Side-chain replacements in a minibinder for a NifU family protein

The target is a NifU family SUF system FeS assembly protein from Lactobacillales.

Target sequence: MSLNKLNRMDQLYKAVIVERSTHPKHRGQLAEATHEFTLLNPSCGDTVYVQIQVVDQRVEAVCFNGEGCAISMASADIMAEVLQGKTLEEAEQLIEDFNALVQGQPVAHLNQLGEAQAIEGVRQFPARIRCAQLAWKAFQQAVDEDEVE

Starting binder: DDDWVKSARIRDPDGRRVTARAVPPEDAPPERPSREGLSPRARRFLRRFAERMARQRARWVATVED

The predicted pose of the binder on its target:
């Protein structure tokens, strides 16, 4: 792999992080939230607050808030965009796919990750993988509370 | 890997909101949160939250809104 290709991948990753951390589409509050969850990463103090509206097993809306590094905030915004509109089953699969992506494991539905594919670049910085995962973990924890058999 | 759980909330199908939140010991109420009159789903939610708080060694509070 040439140095020019590595620089392009790194620049794409950085550009996505800067764009979504500074101009988020899904930061805010959700009055009709059915599930909410707040996680803190104790290593760096990043906090992500996720609000989700689930109707008939479908993720109708997702918002986030919080404070943290650009990676945590950008990943939260991308997570909201990717998971909104999905069924809970699809969302759980995509969370597994995202975790596999950032850990360097095979990804079953790569195209469905959309812009989250760019977060693969976080693998260059292993200490930051936790930052990228924080919002996706918060979403998973939130919807696990609602599982009714 | 030990991300810290700060709060959670569910909304029951009946529209009630059940919120649970970790608090410092000085902000914890003297009595434990009551589960009287809660649905089975709300009771399960609070039990799971309590288990998380025990794992984190954190005190917590709950509120229920109609």

All structures and outcomes here are computed predictions, and none has been checked by experiment.

Problem: With the starting binder as the reference, what does D2P do in its N-terminal loop?

Solution: The modelled interface improves, and this mutant becomes the reference. Aspartate and proline both merely graze target P42 and R130, so contacts do not explain the gain. Proline may help by stiffening the loop.

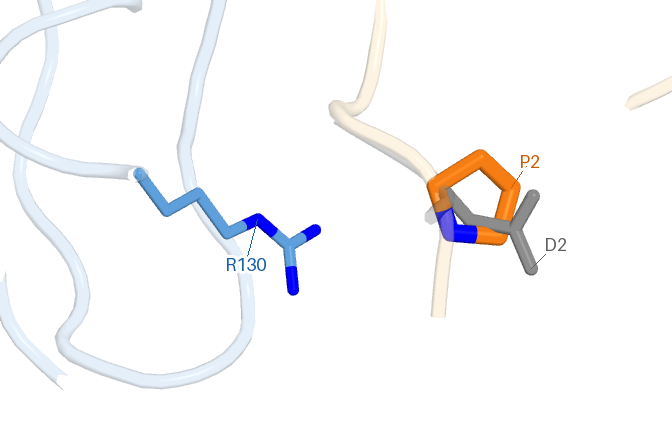
D2P near target R130, with the old side chain gray, the new one orange and target residues blue. Dashes in these pictures mark polar contacts in a single prediction; a bond that most other predictions lack is treated as absent in the text.

Problem: What follows from W4R, in the binder's first strand?

Solution: It is predicted to impair binding severely. W4 pairs its backbone with target L40 and rests against that leucine, whereas the mutant has no reliable placement. Losing the broad aromatic surface may be too costly in this sequence context.

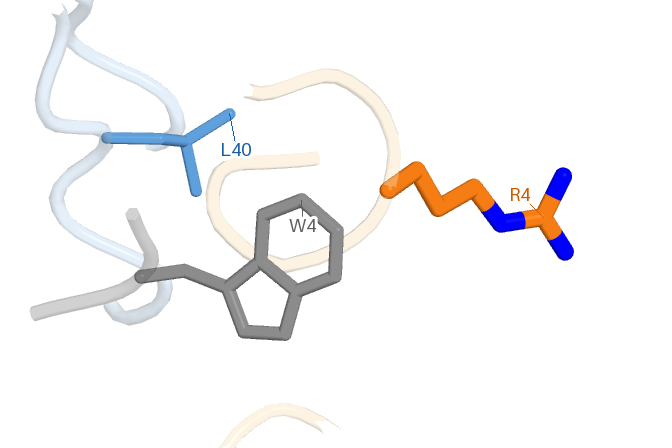
W4R beside target L40, overlaid on the reference pose.

Problem: How does A8N/R9K/R11W/R48K, spanning the first strand and the helix, fare?

Solution: The modelled interface deteriorates sharply, leaving the docking uncertain. In the reference, A8 touches target F37, R9 forms a salt bridge with target E36, R11 pairs with target T34, and R48 hydrogen-bonds to the target backbone at D144 and E147. Both lysines preserve charge, but no single replacement can be blamed.

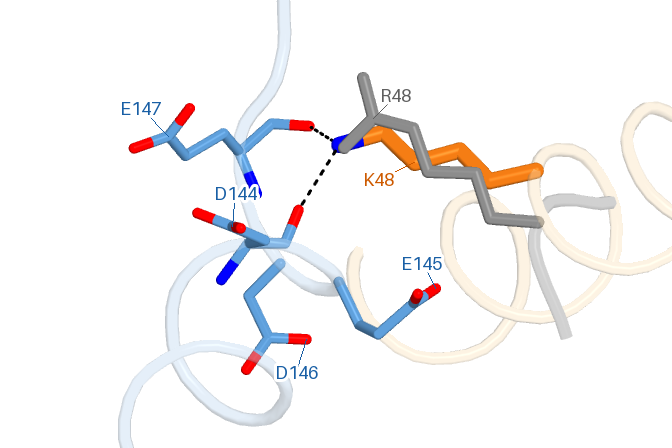
R48K with target D144, E145, D146 and E147.

Problem: What happens when D3F puts a ring in the N-terminal loop?

Solution: Predicted binding is essentially unchanged, so the reference stays. D3 touches target L39 and L134 and forms salt bridges with R130 and K137. Phenylalanine gives up the bridges but packs against all these target residues, plus N41 and Q133. Binder P2 settles against target R130, while binder D1 loses its hydrogen bond there. Wider packing apparently offsets the lost polar contacts.

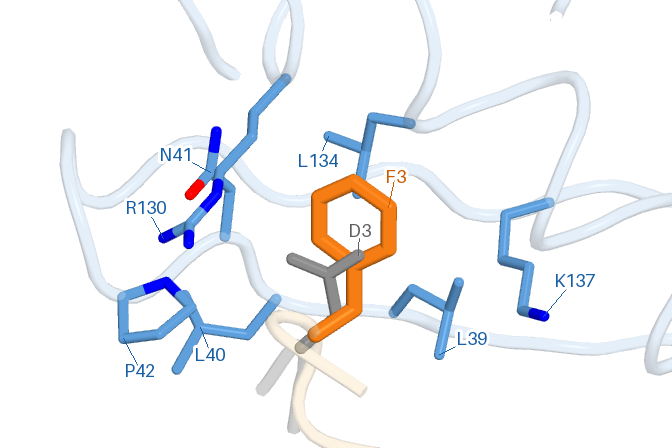
D3F among target L39, L40, N41, P42, R130, L134 and K137.

Problem: Is K6R, in the first strand, an even exchange?

Solution: No, the modelled interface deteriorates greatly. K6 pairs its backbone with target T38 and lies across T38 and L40, but the mutant finds no dependable pose. Charge is conserved, so arginine's broad, polar tip may be what suits this surface poorly.

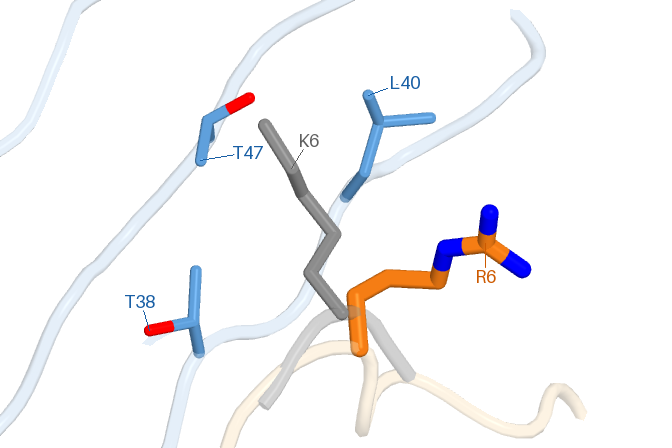
K6R near target T38, L40 and T47, overlaid on the reference pose.

Problem: What is the effect of W4L/K6Q/I10Q/R52M, in the first strand and the helix?

Solution: A large loss of binding is predicted, with no credible docking. Binder W4 and K6 normally cover target L40, and I10 touches target E145. Binder R52 packs against target F37, hydrogen-bonds to Q141 and forms a salt bridge with E145. Methionine cannot supply those polar links, though any of the replacements could contribute.

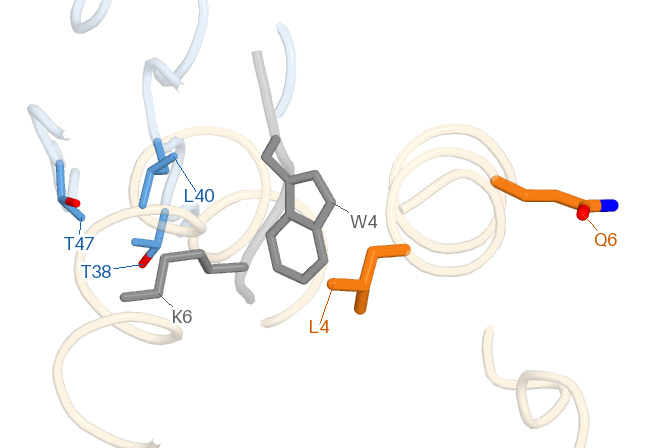
W4L/K6Q near target T38, L40 and T47, overlaid on the reference pose.

Problem: What does one added methyl group do in the strand replacement S7T?

Solution: It is predicted to impair binding greatly. S7 hydrogen-bonds to target T38 in addition to pairing with its backbone. Threonine keeps a hydroxyl, yet the pose becomes uncertain, perhaps because the branch crowds the site or turns the hydroxyl away.

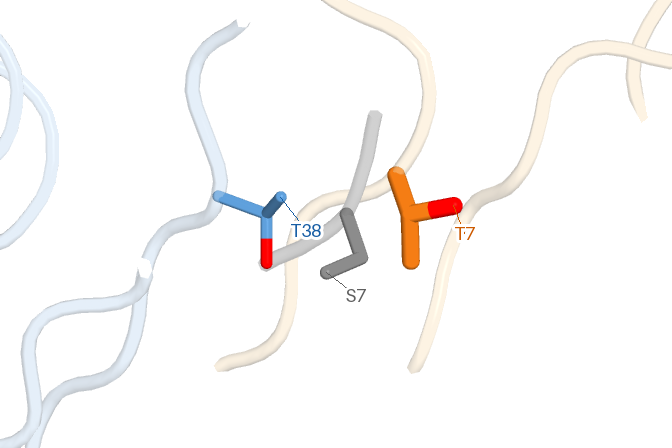
S7T beside target T38.

Problem: How does P2D/K6V/S7G/A20V compare with the reference?

Solution: Its modelled interface is far poorer, with no settled placement. It reverses the helpful proline replacement and alters both binder residues that pair with target T38. Glycine removes the hydroxyl and may loosen the strand. Binder A20, in the second strand, has no lasting target contact. These effects cannot be separated.

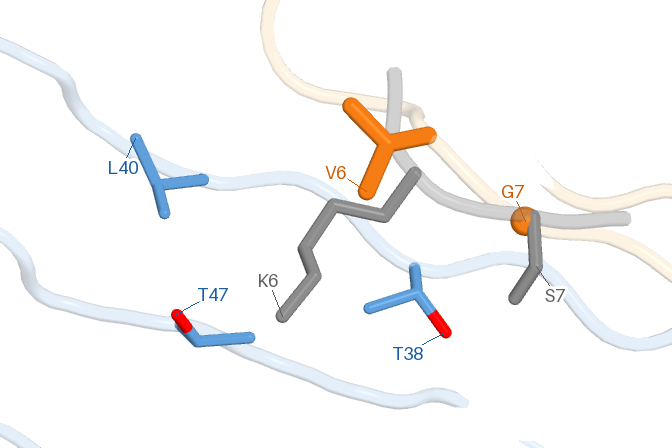
K6V/S7G near target T38, L40 and T47, overlaid on the reference pose.

Problem: What comes of S7Q/A8L/R9Q in the strand together with F45W in the helix?

Solution: Predicted binding falls steeply, and no trustworthy pose emerges. Larger side chains replace S7 at target T38, A8 at target F37 and F45 at target E145, while R9Q removes the charge facing target E36. Crowding and the lost salt bridge are both plausible causes.

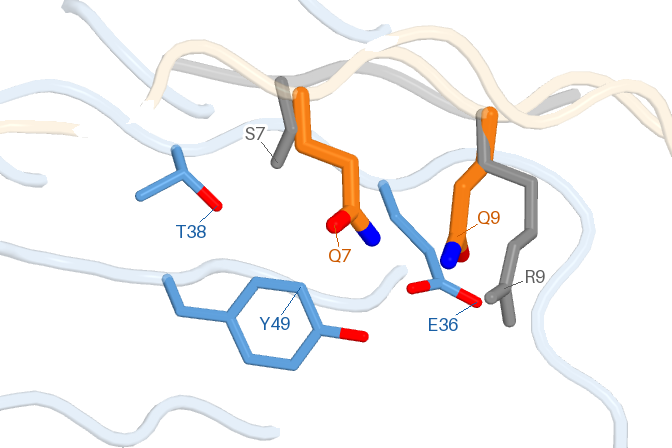
S7Q/R9Q near target E36, T38 and Y49, overlaid on the reference pose.

Problem: What does A8M do on its own?

Solution: The modelled interface deteriorates badly. The small methyl of binder A8 meets target F37, and with methionine the binder no longer docks convincingly. Both side chains are nonpolar, which points to a shortage of room.

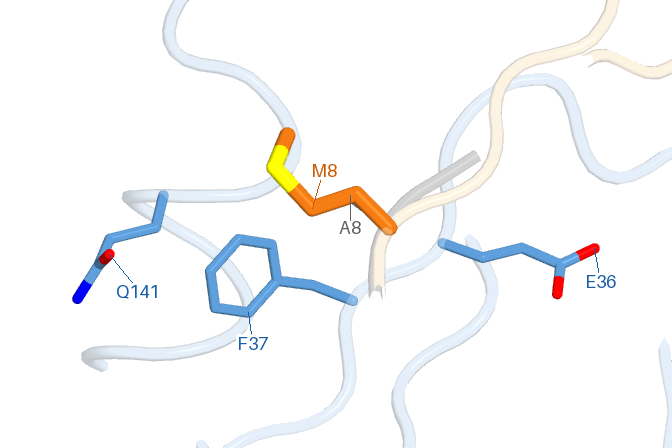
A8M with target E36, F37 and Q141.

Problem: How does the binder respond to K6I/S7A/I10A/P30G?

Solution: This mutant is predicted to bind far less well, and its placement is unresolved. It changes the side chain lying over target T38 and L40, removes the hydroxyl at T38 and shortens the residue touching target E145. Binder P30 sits in a loop without steady target contact. The combination does not reveal which replacement matters.

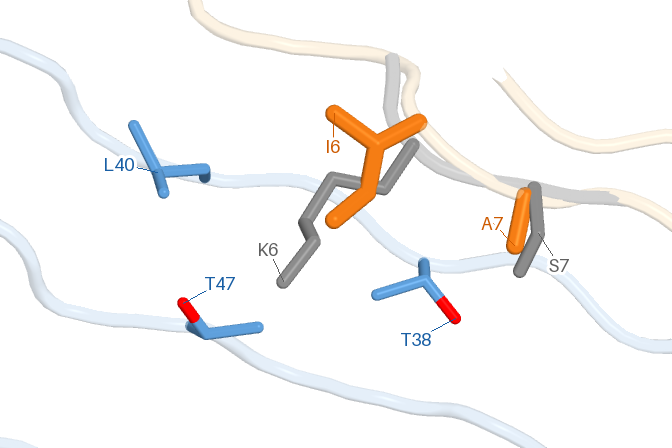
K6I/S7A near target T38, L40 and T47, overlaid on the reference pose.

Problem: What does S7A do alone?

Solution: It is enough to impair predicted binding severely, leaving no reliable pose. Alanine cannot make a side-chain hydrogen bond to target T38. Taken with S7T, this suggests that the site needs both serine's hydroxyl and its compact shape. It also means K6I need not be at fault in the previous mutant.

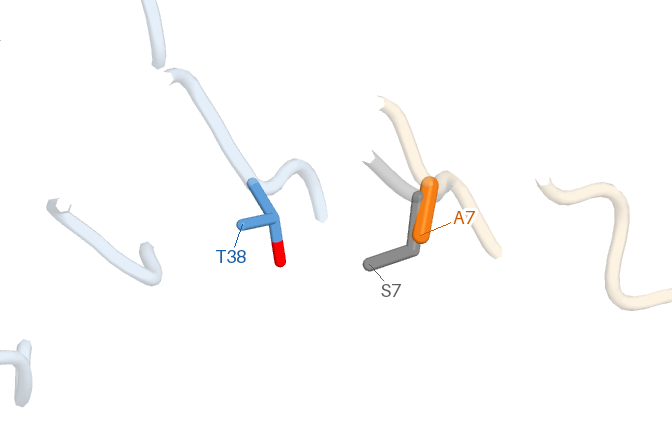
S7A beside target T38.

Problem: Where does K6W/R9T/R48Y/R52H leave the interface?

Solution: It deteriorates greatly in the model, and the docking is uncertain. A bulky ring replaces the lysine over target T38 and L40, and the binder loses arginines that reach target E36, D144 and E145. Less positive charge beside these acidic residues may hurt, but its share is unknown.

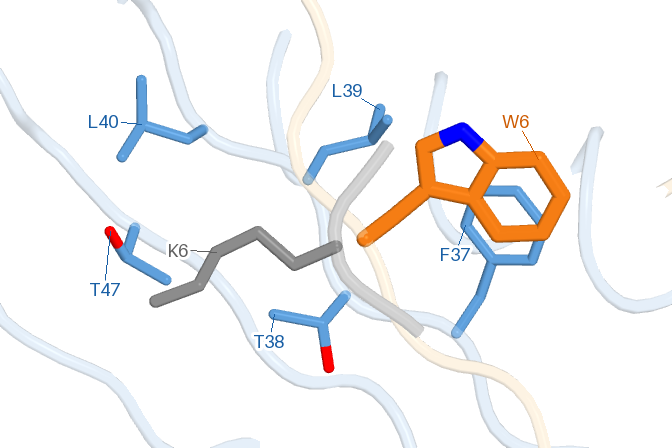
K6W near target F37, T38, L39, L40 and T47, overlaid on the reference pose.

Problem: What is the result of V5I/K6L/R9E/R11V, all in the first strand?

Solution: The prediction is much weaker binding, without a dependable pose. Binder V5 normally nestles against target F37 and L39, K6 against T38 and L40, and R11 against T34. R9E turns a salt bridge with target E36 into a likely repulsion, making it a suspect, although it is not tested alone.

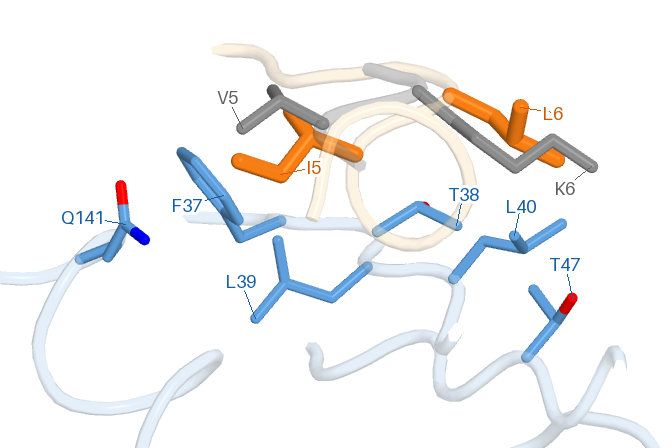
V5I/K6L near target F37, T38, L39, L40, T47 and Q141, overlaid on the reference pose.

Problem: How does an aromatic side chain fare in A8Y?

Solution: The modelled interface deteriorates drastically. Tyrosine might in principle stack on target F37, where alanine sits, but no convincing complex forms. As with methionine, excess bulk is the likely reason.

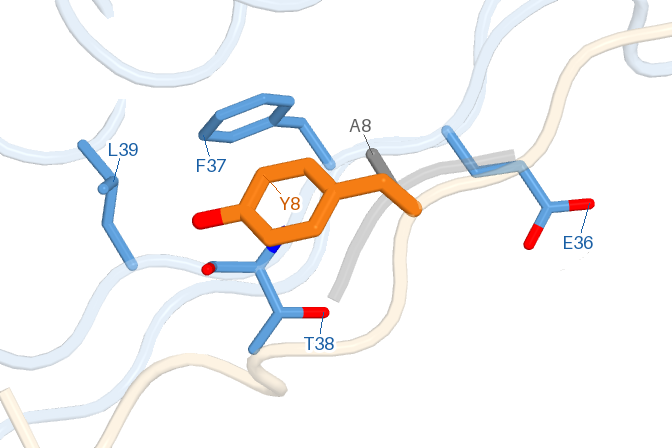
A8Y near target E36, F37, T38 and L39, overlaid on the reference pose.

Problem: What does D1Q do at the binder's N-terminus?

Solution: It is predicted to improve binding, and the new reference carries D1Q/D2P. Both aspartate and glutamine touch target P42 and make a backbone hydrogen bond with target R130. The replacement removes a negative charge, but the unchanged contacts leave the gain unexplained.

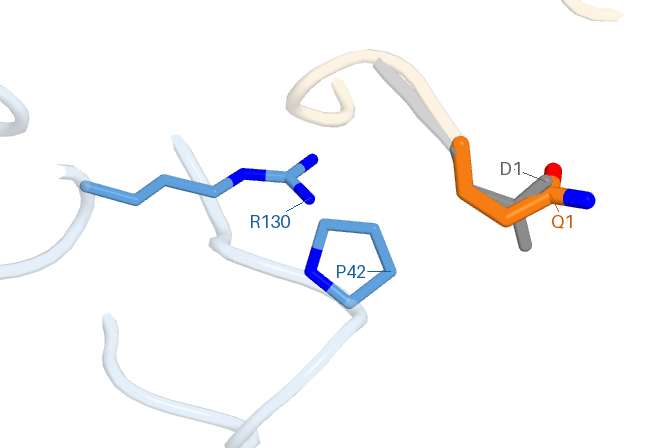
D1Q with target P42 and R130.

Problem: What does D3F/W4R/K6I/R41Y do across the loop, first strand and helix?

Solution: The modelled interface improves, and the whole set is carried forward. F3 again trades salt bridges for broad packing around target L39 and L134. Binder R4 and I6 retain the backbone pairing and packing at target L40 and T38. In place of R41's salt bridge with target D146, Y41 hydrogen-bonds to target H35 and D146 and leans on E145 and D146. Binder R48 and R52 gain salt bridges with target D144, while R11 stops packing against target T34.

No one replacement can take the credit. D3F alone is neutral and W4R alone is very damaging in the earlier reference, so context matters. Perhaps F3 and I6 supply enough nonpolar contact to make the tryptophan dispensable.

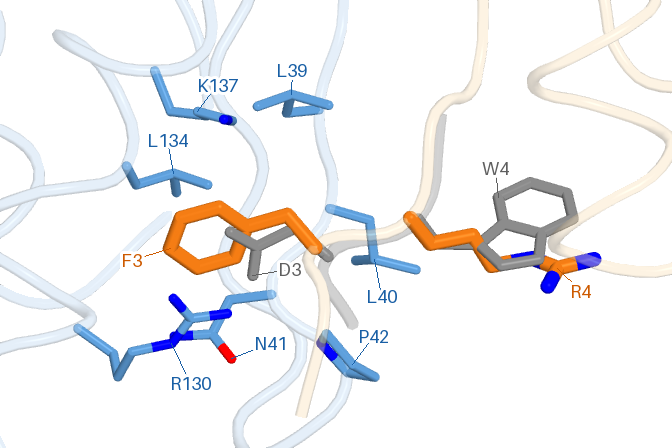
D3F/W4R among target L39, L40, N41, P42, R130, L134 and K137.

The best design overall is D1Q/D2P/D3F/W4R/K6I/R41Y, with a confidently modelled interface and far better predicted binding than the start.

Final binder: QPFRVISARIRDPDGRRVTARAVPPEDAPPERPSREGLSPYARRFLRRFAERMARQRARWVATVED

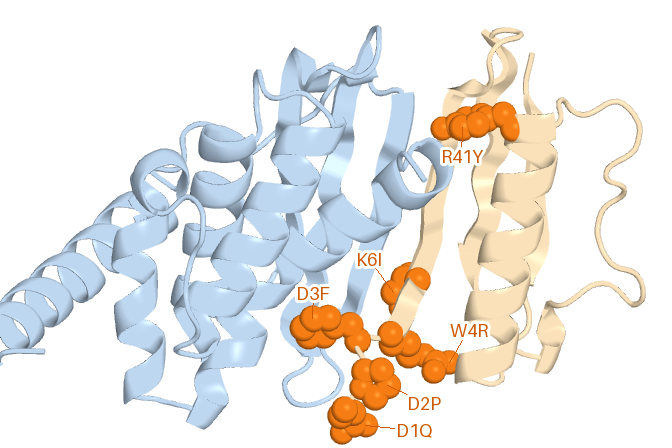
The final complex, with the target pale blue, the binder pale orange and the side chains that differ from the start as orange spheres.

What, then, does this target want? The predictions favor a binder strand, residues 4 to 11, paired along target T34 to L40. Its clearest needs are serine at 7 for target T38 and a small alanine at 8 against target F37. The best design also keeps V5 against target F37 and L39 and R9 opposite target E36, though neither is varied alone. Positions 4 and 6 cover target L40, with tryptophan and lysine or, alongside the other final replacements, arginine and isoleucine.

In the binder's loop, the predictions favor glutamine at 1 and proline at 2, and accept aspartate or phenylalanine at 3. In its helix, the favored design presents aromatic Y41 and F45 and positively charged R48 and R52 to the acidic target stretch D144 to D146. The replacements to avoid on this evidence are threonine or alanine at 7, bulky residues at 8, and an isolated arginine replacement at 4 or 6.